Side-chain swaps in a minibinder against a RimI-like acetylase

The target, a RimI-like ribosomal protein S18 acetylase from Thermosporothrix: MEPFAVGSTVRRAAGSAEQASCLTIALSLPDFFTREAVEGAMRLDLARHETFVAEREGQIVGFLVARRKSQALAEILWLAVSEAFQRQGIGSMLMMTFLASCRRQGVRLIEVKTLAPLANGDNYQPTRAFYEAHHFECLEIIDPFPGWMPGNPCAIYVRTVDMPQQEARH

The starting 82-residue minibinder: METIYEKFKRKYGKGGEDLEKVFEDLIKELEKYDPEQGEKLKEFAEPELERVKENKDKDEEELKKEVLERVKRFFSAELYRR

Modelled complex:
Amino acid sequence: MEPFAVGSTVRRAAGSAEQASCLTIALSLPDFFTREAVEGAMRLDLARHETFVAEREGQIVGFLVARRKSQALAEILWLAVSEAFQRQGIGSMLMMTFLASCRRQGVRLIEVKTLAPLANGDNYQPTRAFYEAHHFECLEIIDPFPGWMPGNPCAIYVRTVDMPQQEARH
Amino acid sequence: METIYEKFKRKYGKGGEDLEKVFEDLIKELEKYDPEQGEKLKEFAEPELERVKENKDKDEEELKKEVLERVKRFFSAELYRR
Repeated sequence: MEPFAVGSTVRRAAGSAEQASCLTIALSLPDFFTREAVEGAMRLDLARHETFVAEREGQIVGFLVARRKSQALAEILWLAVSEAFQRQGIGSMLMMTFLASCRRQGVRLIEVKTLAPLANGDNYQPTRAFYEAHHFECLEIIDPFPGWMPGNPCAIYVRTVDMPQQEARH
Repeated sequence: METIYEKFKRKYGKGGEDLEKVFEDLIKELEKYDPEQGEKLKEFAEPELERVKENKDKDEEELKKEVLERVKRFFSAELYRR
């Protein structure tokens, strides 16, 4: 009998202890999340919105926070994986579980906002590649994005929930 | 074009417009783009307006700088998402 044939599992967060673990993961990634963002918007979003957590051997190693923007549209607000567990498919497991949940709820479209490419380089190329690998398409770059600080162009990525479709030819 | 934060700095910081009016106008504008962030700004603005009223005897320029820094922190918390 295999003692553990399955690596990580993904589930919905149950309470404040798991929210605190998610915040701890984000604080350990200062290249991507400022303390201001973690202690401000992320804390509020974890408390207000649905969170999926990835668990390995009893430890939370990643999370995805999403909000419902309409009956048909959800937005991914935060997605993070502990540094020690990155590049092991955990982000993809979080994404797939989130998409399955969206399908059950009748959500048709998913949106995520992230940093658009900066002329002098940025650390978000792997993040953009992750969403592109999950069939998101960049819908638009908005600069400035009204609710962000200046100097941070916003790339809006979208996909359908069920099956990514080829966009109409033109 | 200007971000909401830049409009706040211009109208309240440089322009000397009434703080309550500036919050009201910019909350309405922000709500057009993101209703939830607009609600968060409203929730931030209410106690901030009370704080300013309770500190009217403080140096006017120092109070303005405090408001601008606190508004900057609010918008910095929404910078970008991964």

The site on the target includes a loop from Pro144 to Asn152, rich in prolines and nonpolar side chains, a polar patch of Asp45, Arg48, His49 and Arg67, and hydrophobic residues such as Phe32, Phe33, Leu77 and Tyr124. The binder's N-terminus lies along the loop, its third helix faces the patch, and its C-terminal tail reaches the hydrophobic residues. All structures and binding outcomes here are computer predictions, not measurements.

1. With asparagine in place of both Glu6 and Gln37, the binder is predicted to bind much more weakly. Glu6 rests against target Pro150, and Gln37 hydrogen-bonds to the backbone of target Gly147. Asn6 only grazes the proline and Asn37 makes no lasting contact, perhaps because each is a carbon shorter. The starting design remains the current lead.

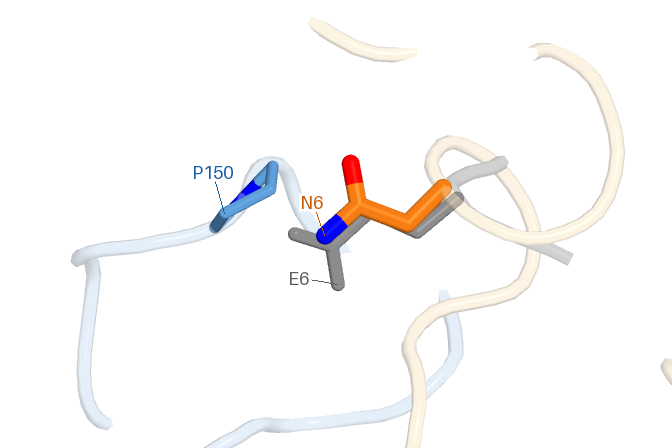
Asparagine in place of Glu6 near target Pro150, with the old side chain gray, the new one orange and target residues blue. Dashes in these pictures mark polar contacts in a single prediction; a bond that most other predictions lack is treated as absent in the text.

2. Glutamine in place of Glu2 and valine in place of Leu30 are predicted to weaken binding. Either residue at position 2 just brushes target Pro144. Valine gives up leucine's faint contact with target Gly147, and binder Gln37 loses that glycine too, so a small change may be unsettling nearby contacts.

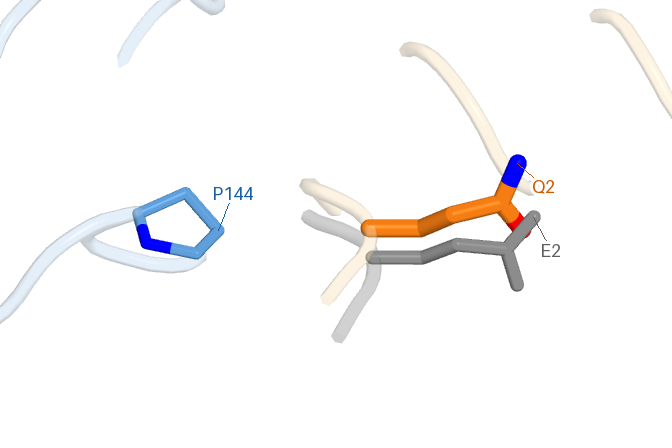
Glutamine in place of Glu2, beside target Pro144.

3. Aspartate in place of Glu36, with tyrosine in place of Glu43, ranks about the same, and the lead stands. Asp36 keeps the hydrogen bond to target His49 and moves its salt bridge from Arg67 to Arg48. Tyr43 trades a bridge to Arg48 for contact with target Leu44. The basic patch seems to accept either acid, and binder Gln37 again leaves Gly147, this time at no net cost.

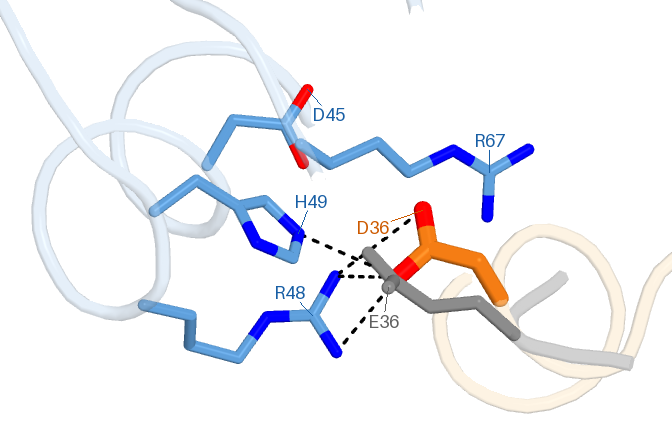
Aspartate in place of Glu36, among target Asp45, Arg48, His49 and Arg67.

4. Alanine in place of Gln37 and asparagine in place of Ala77 leave predicted binding essentially unchanged, and neither is kept. Ala37 cannot hydrogen-bond through its side chain to target Gly147, while Asn77 leans on target Glu36, which alanine hardly reaches. Either the effects cancel or neither matters much.

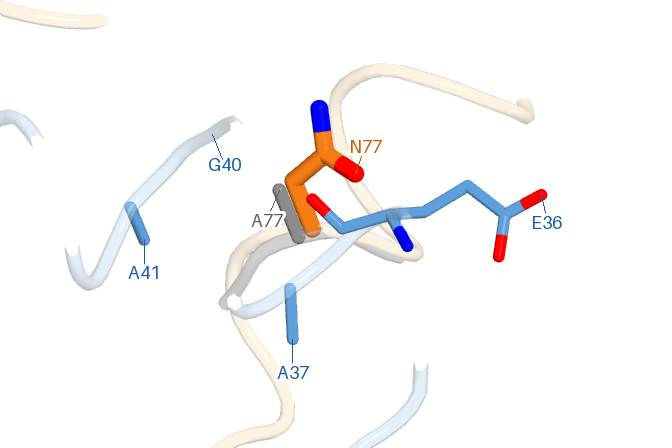
Asparagine in place of Ala77, near target Glu36, Ala37, Gly40 and Ala41.

5. The design ranks worse with phenylalanine in place of Tyr80 and tryptophan in place of Arg82. Phe80 still meets target Tyr124. Trp82 settles against target Leu79 and Thr127, giving up arginine's contacts with Phe32 and Phe33 and its backbone hydrogen bond to Leu79. The bulky ring may displace the chain's end.

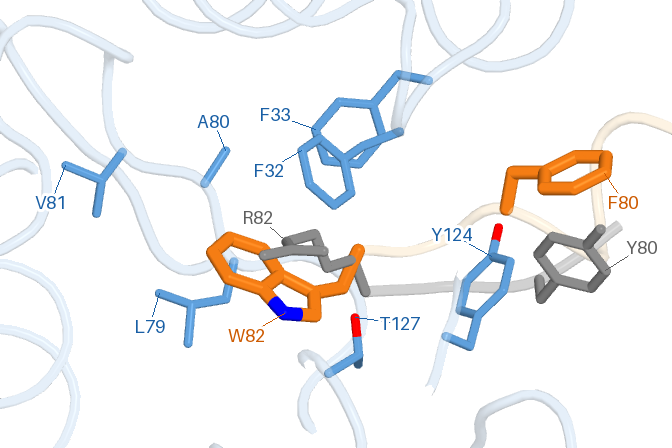
Phenylalanine and tryptophan in place of Tyr80 and Arg82, with target Phe32, Phe33, Leu79, Tyr124 and Thr127.

6. Aspartate in place of Glu78 and lysine in place of Arg81 are predicted to weaken binding sharply. Asp78 touches target Trp148 but lacks the earlier backbone hydrogen bond, and Lys81 shifts from target Leu77 to Trp78. Binder Gln37 also loses its contact. Both charges are preserved, which suggests that length and shape matter here.

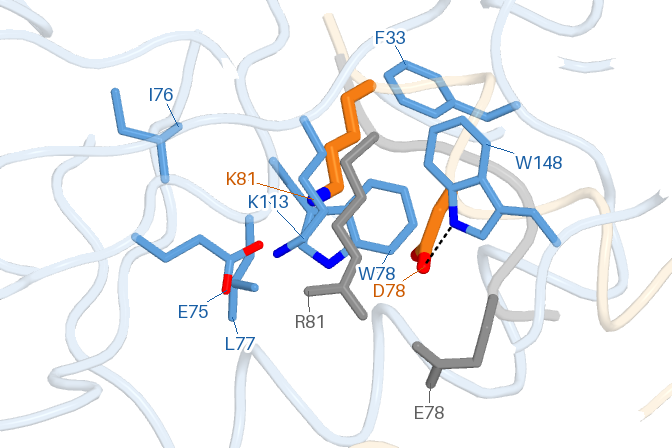
Aspartate and lysine in place of Glu78 and Arg81, with target Leu77, Trp78 and Trp148.

7. Threonine in place of Asp34, together with valine in place of Leu79, ranks far worse. In the lead, Asp34 pairs with target Arg67 and Leu79 lies against target Asn152. Threonine cannot form that salt bridge, but the variant has no reliable modelled position, so the cause stays uncertain.

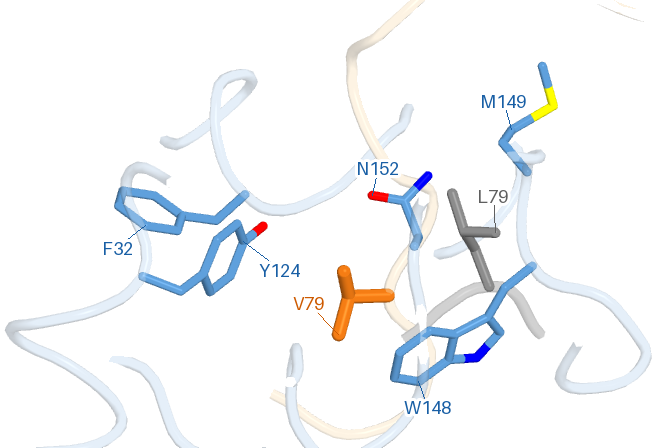
Valine in place of Leu79, near target Trp148, Met149 and Asn152.

8. Predicted binding is much weaker with phenylalanine in place of Ile4 and glutamine in place of Glu36. This complex also cannot be modelled with confidence. Glutamine lacks the charge that pairs with target Arg67, a plausible cost, though the larger ring might also disturb the fit that Ile4 has with target Pro146.

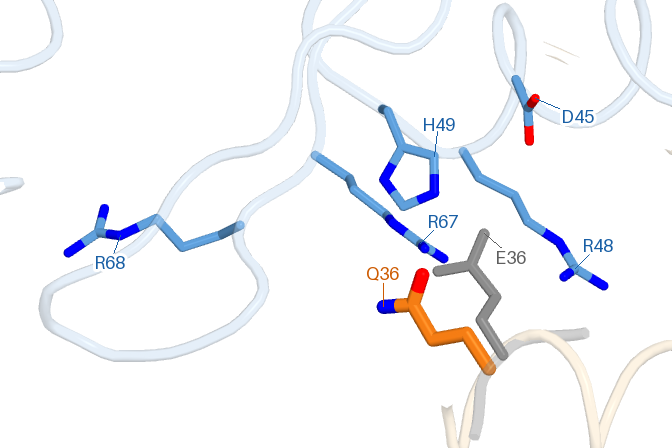
Glutamine in place of Glu36, laid onto the earlier design's pose near target Asp45, Arg48, His49 and Arg67.

9. Leucine in place of Lys72 and glutamate in place of Arg81 rank far worse. The original residues contact target Met149 and Leu77, respectively. The swaps remove two positive charges and add a negative one, but with the binder's placement uncertain, no particular contact explains the drop.

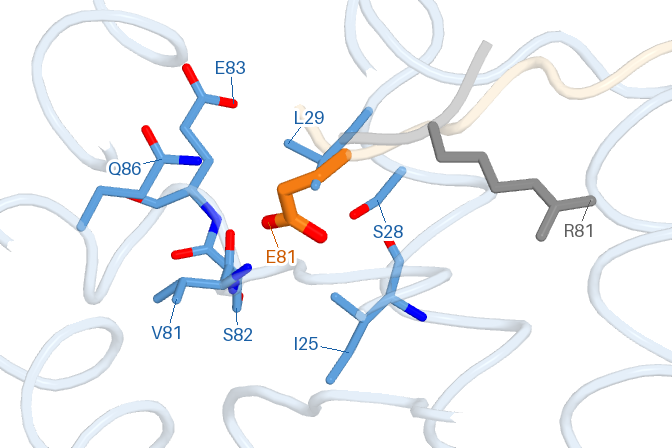
Glutamate in place of Arg81, laid onto the earlier design's pose near target Ser28, Leu29 and Glu83.

10. Given leucine in place of Tyr80 and alanine in place of Arg81, the binder is predicted to bind far more weakly. Leu80 turns from target Tyr124 to Phe32 and Phe33, and Ala81 scarcely reaches Leu77. Lysine, glutamate and alanine at position 81 have all accompanied large drops, pointing toward a preference for arginine.

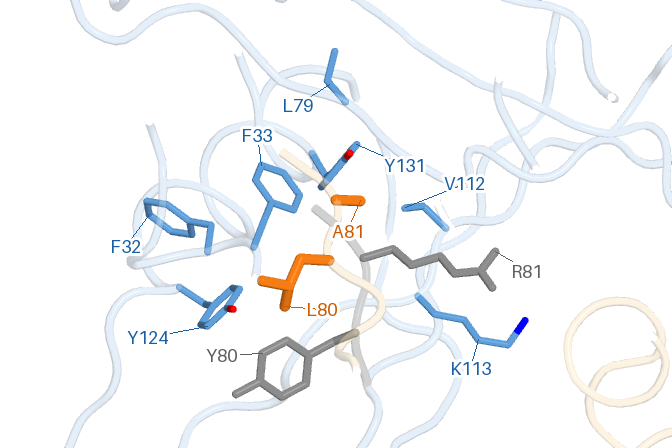
Leucine and alanine in place of Tyr80 and Arg81, with target Phe32, Phe33, Lys113 and Tyr124.

11. Asparagine in place of Lys40 and alanine in place of Arg70 are predicted to strengthen binding. Position 40 exchanges a salt bridge with target Asp45 for a hydrogen bond to Arg48; a neutral amide may suit this largely basic patch better than lysine does. Neither residue at position 70 holds a contact, though an indirect effect is possible. Both swaps enter the current lead.

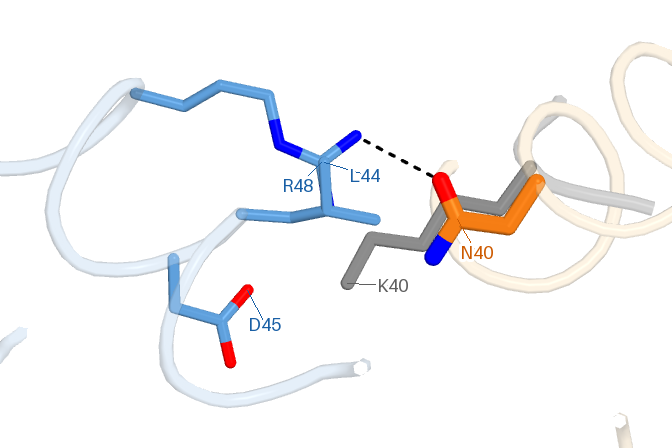
Asparagine in place of Lys40, near target Leu44, Asp45 and Arg48.

12. Tryptophan in place of Phe75, with valine in place of Tyr80, ranks far below the new lead. Trp75 stays on target Met149 and adds a hydrogen bond to the Gly147 backbone. In the lead, Tyr80 sits among target Leu115, Tyr124 and Trp148 and hydrogen-bonds to Asn152. Valine loses Leu115 and that bond, and its short, branched side chain may fit poorly.

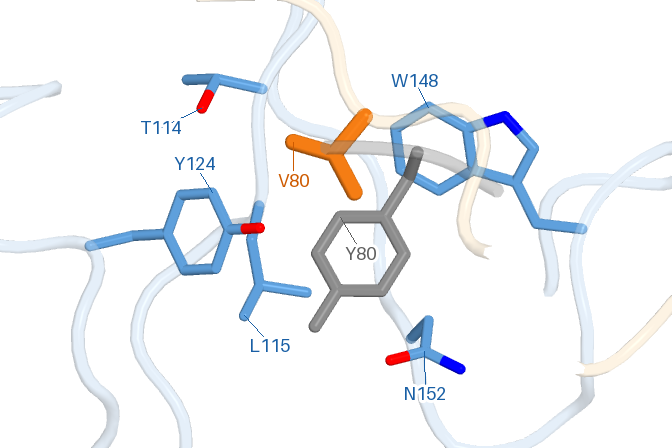
Valine in place of Tyr80, with target Thr114, Leu115, Tyr124, Trp148 and Asn152.

13. Valine in place of Glu6 and tyrosine in place of Glu36 are predicted to weaken binding greatly. Like asparagine earlier, Val6 falls short of a firm contact with target Pro150. Tyr36 hydrogen-bonds to target Asp45 and relieves the repulsion between two acids, but forfeits the Arg67 salt bridge and the hydrogen bond to His49.

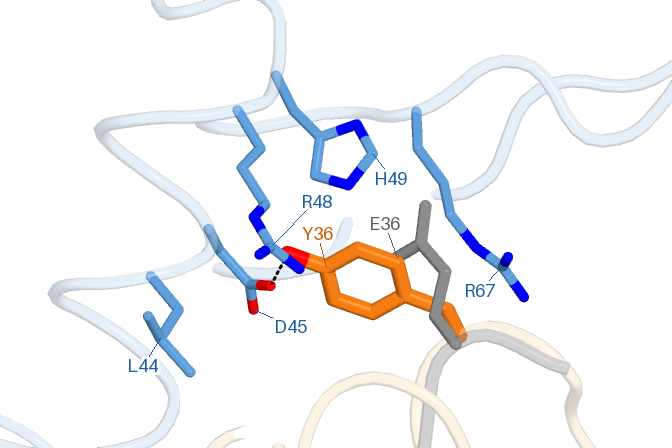
Tyrosine in place of Glu36, among target Asp45, Arg48, His49 and Arg67.

14. With serine in place of Leu79 and methionine in place of Tyr80, the design is predicted to bind more tightly. Leu79 in the lead only skims target Trp78, whereas Ser79 nestles against Trp148 and hydrogen-bonds to the Met149 backbone. Met80 moves to target Ala37, and binder Arg82 takes over much of tyrosine's former place by Tyr124, Trp148 and Asn152. The gain may come from this rearrangement of the whole tail, and both swaps join the current lead.

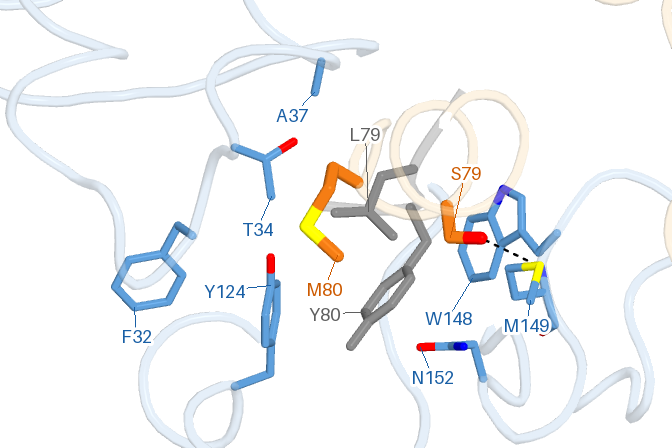
Serine and methionine in place of Leu79 and Tyr80, with target Ala37, Tyr124, Trp148, Met149 and Asn152.

15. Lysine in place of Ile4 and tyrosine in place of Glu36 rank far worse. Lys4 retains the backbone hydrogen bond to target Pro146 and adds contact with it. Tyr36 hydrogen-bonds to target Asp45, Arg48 and His49, but the salt bridges to Arg48 and Arg67 vanish, as does binder Gln37's contact with Gly147. Neutral hydrogen bonds appear to be a poor substitute for the charge.

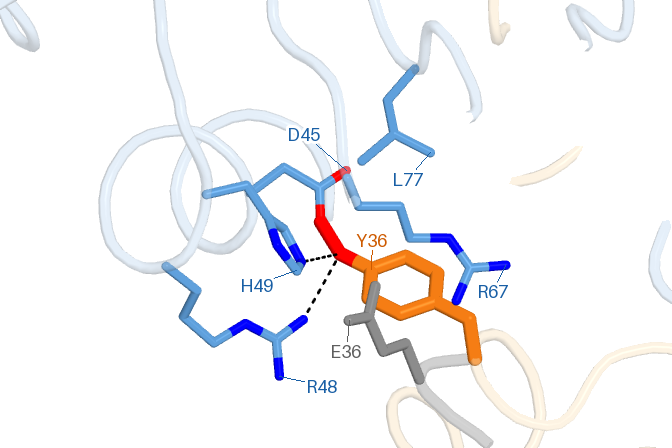
Tyrosine in place of Glu36, with target Asp45, Arg48, His49 and Arg67.

The best design, from trial 14, carries Asn40, Ala70, Ser79 and Met80 and ranks far better than the start: METIYEKFKRKYGKGGEDLEKVFEDLIKELEKYDPEQGENLKEFAEPELERVKENKDKDEEELKKEVLEAVKRFFSAESMRR

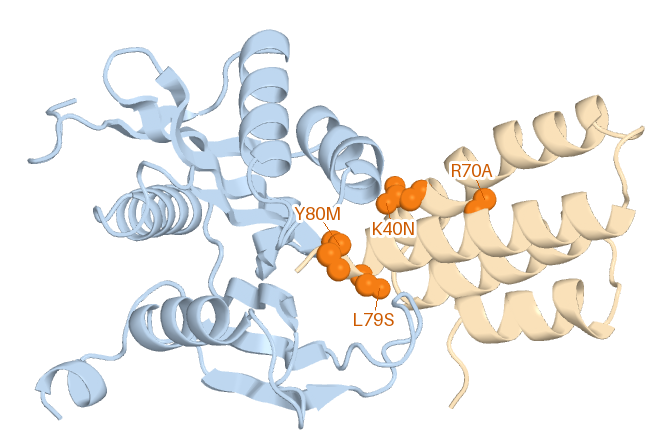
The final complex, with the target pale blue, the binder pale orange and side chains that differ from the start as orange spheres.

Every trial pairs two swaps, so preferences at single positions are inferences. Facing the target's Arg48, His49 and Arg67, the predictions favor an acid at binder position 36, with Asp34 retained and neutral asparagine at 40. They disfavor glutamine or tyrosine at 36, even when tyrosine adds hydrogen bonds.

Along the target's proline-rich loop, the favored design keeps a backbone hydrogen bond from binder position 4 to Pro146, Glu6 against Pro150, and Tyr5, Lys72 and Phe75 against Met149. Shorter side chains at position 6 fare poorly, while Gln37's bond to Gly147 appears dispensable.

In the binder's tail, the predictions favor Glu78, a small hydrogen-bonding serine at 79 paired with flexible methionine at 80, and arginine at both 81 and 82. Arg81 lies on target Leu77 and Trp78 and pairs with Asp45, while Arg82 reaches Tyr124, Trp148 and Asn152. They argue against valine at 79 or 80 and against replacing either arginine.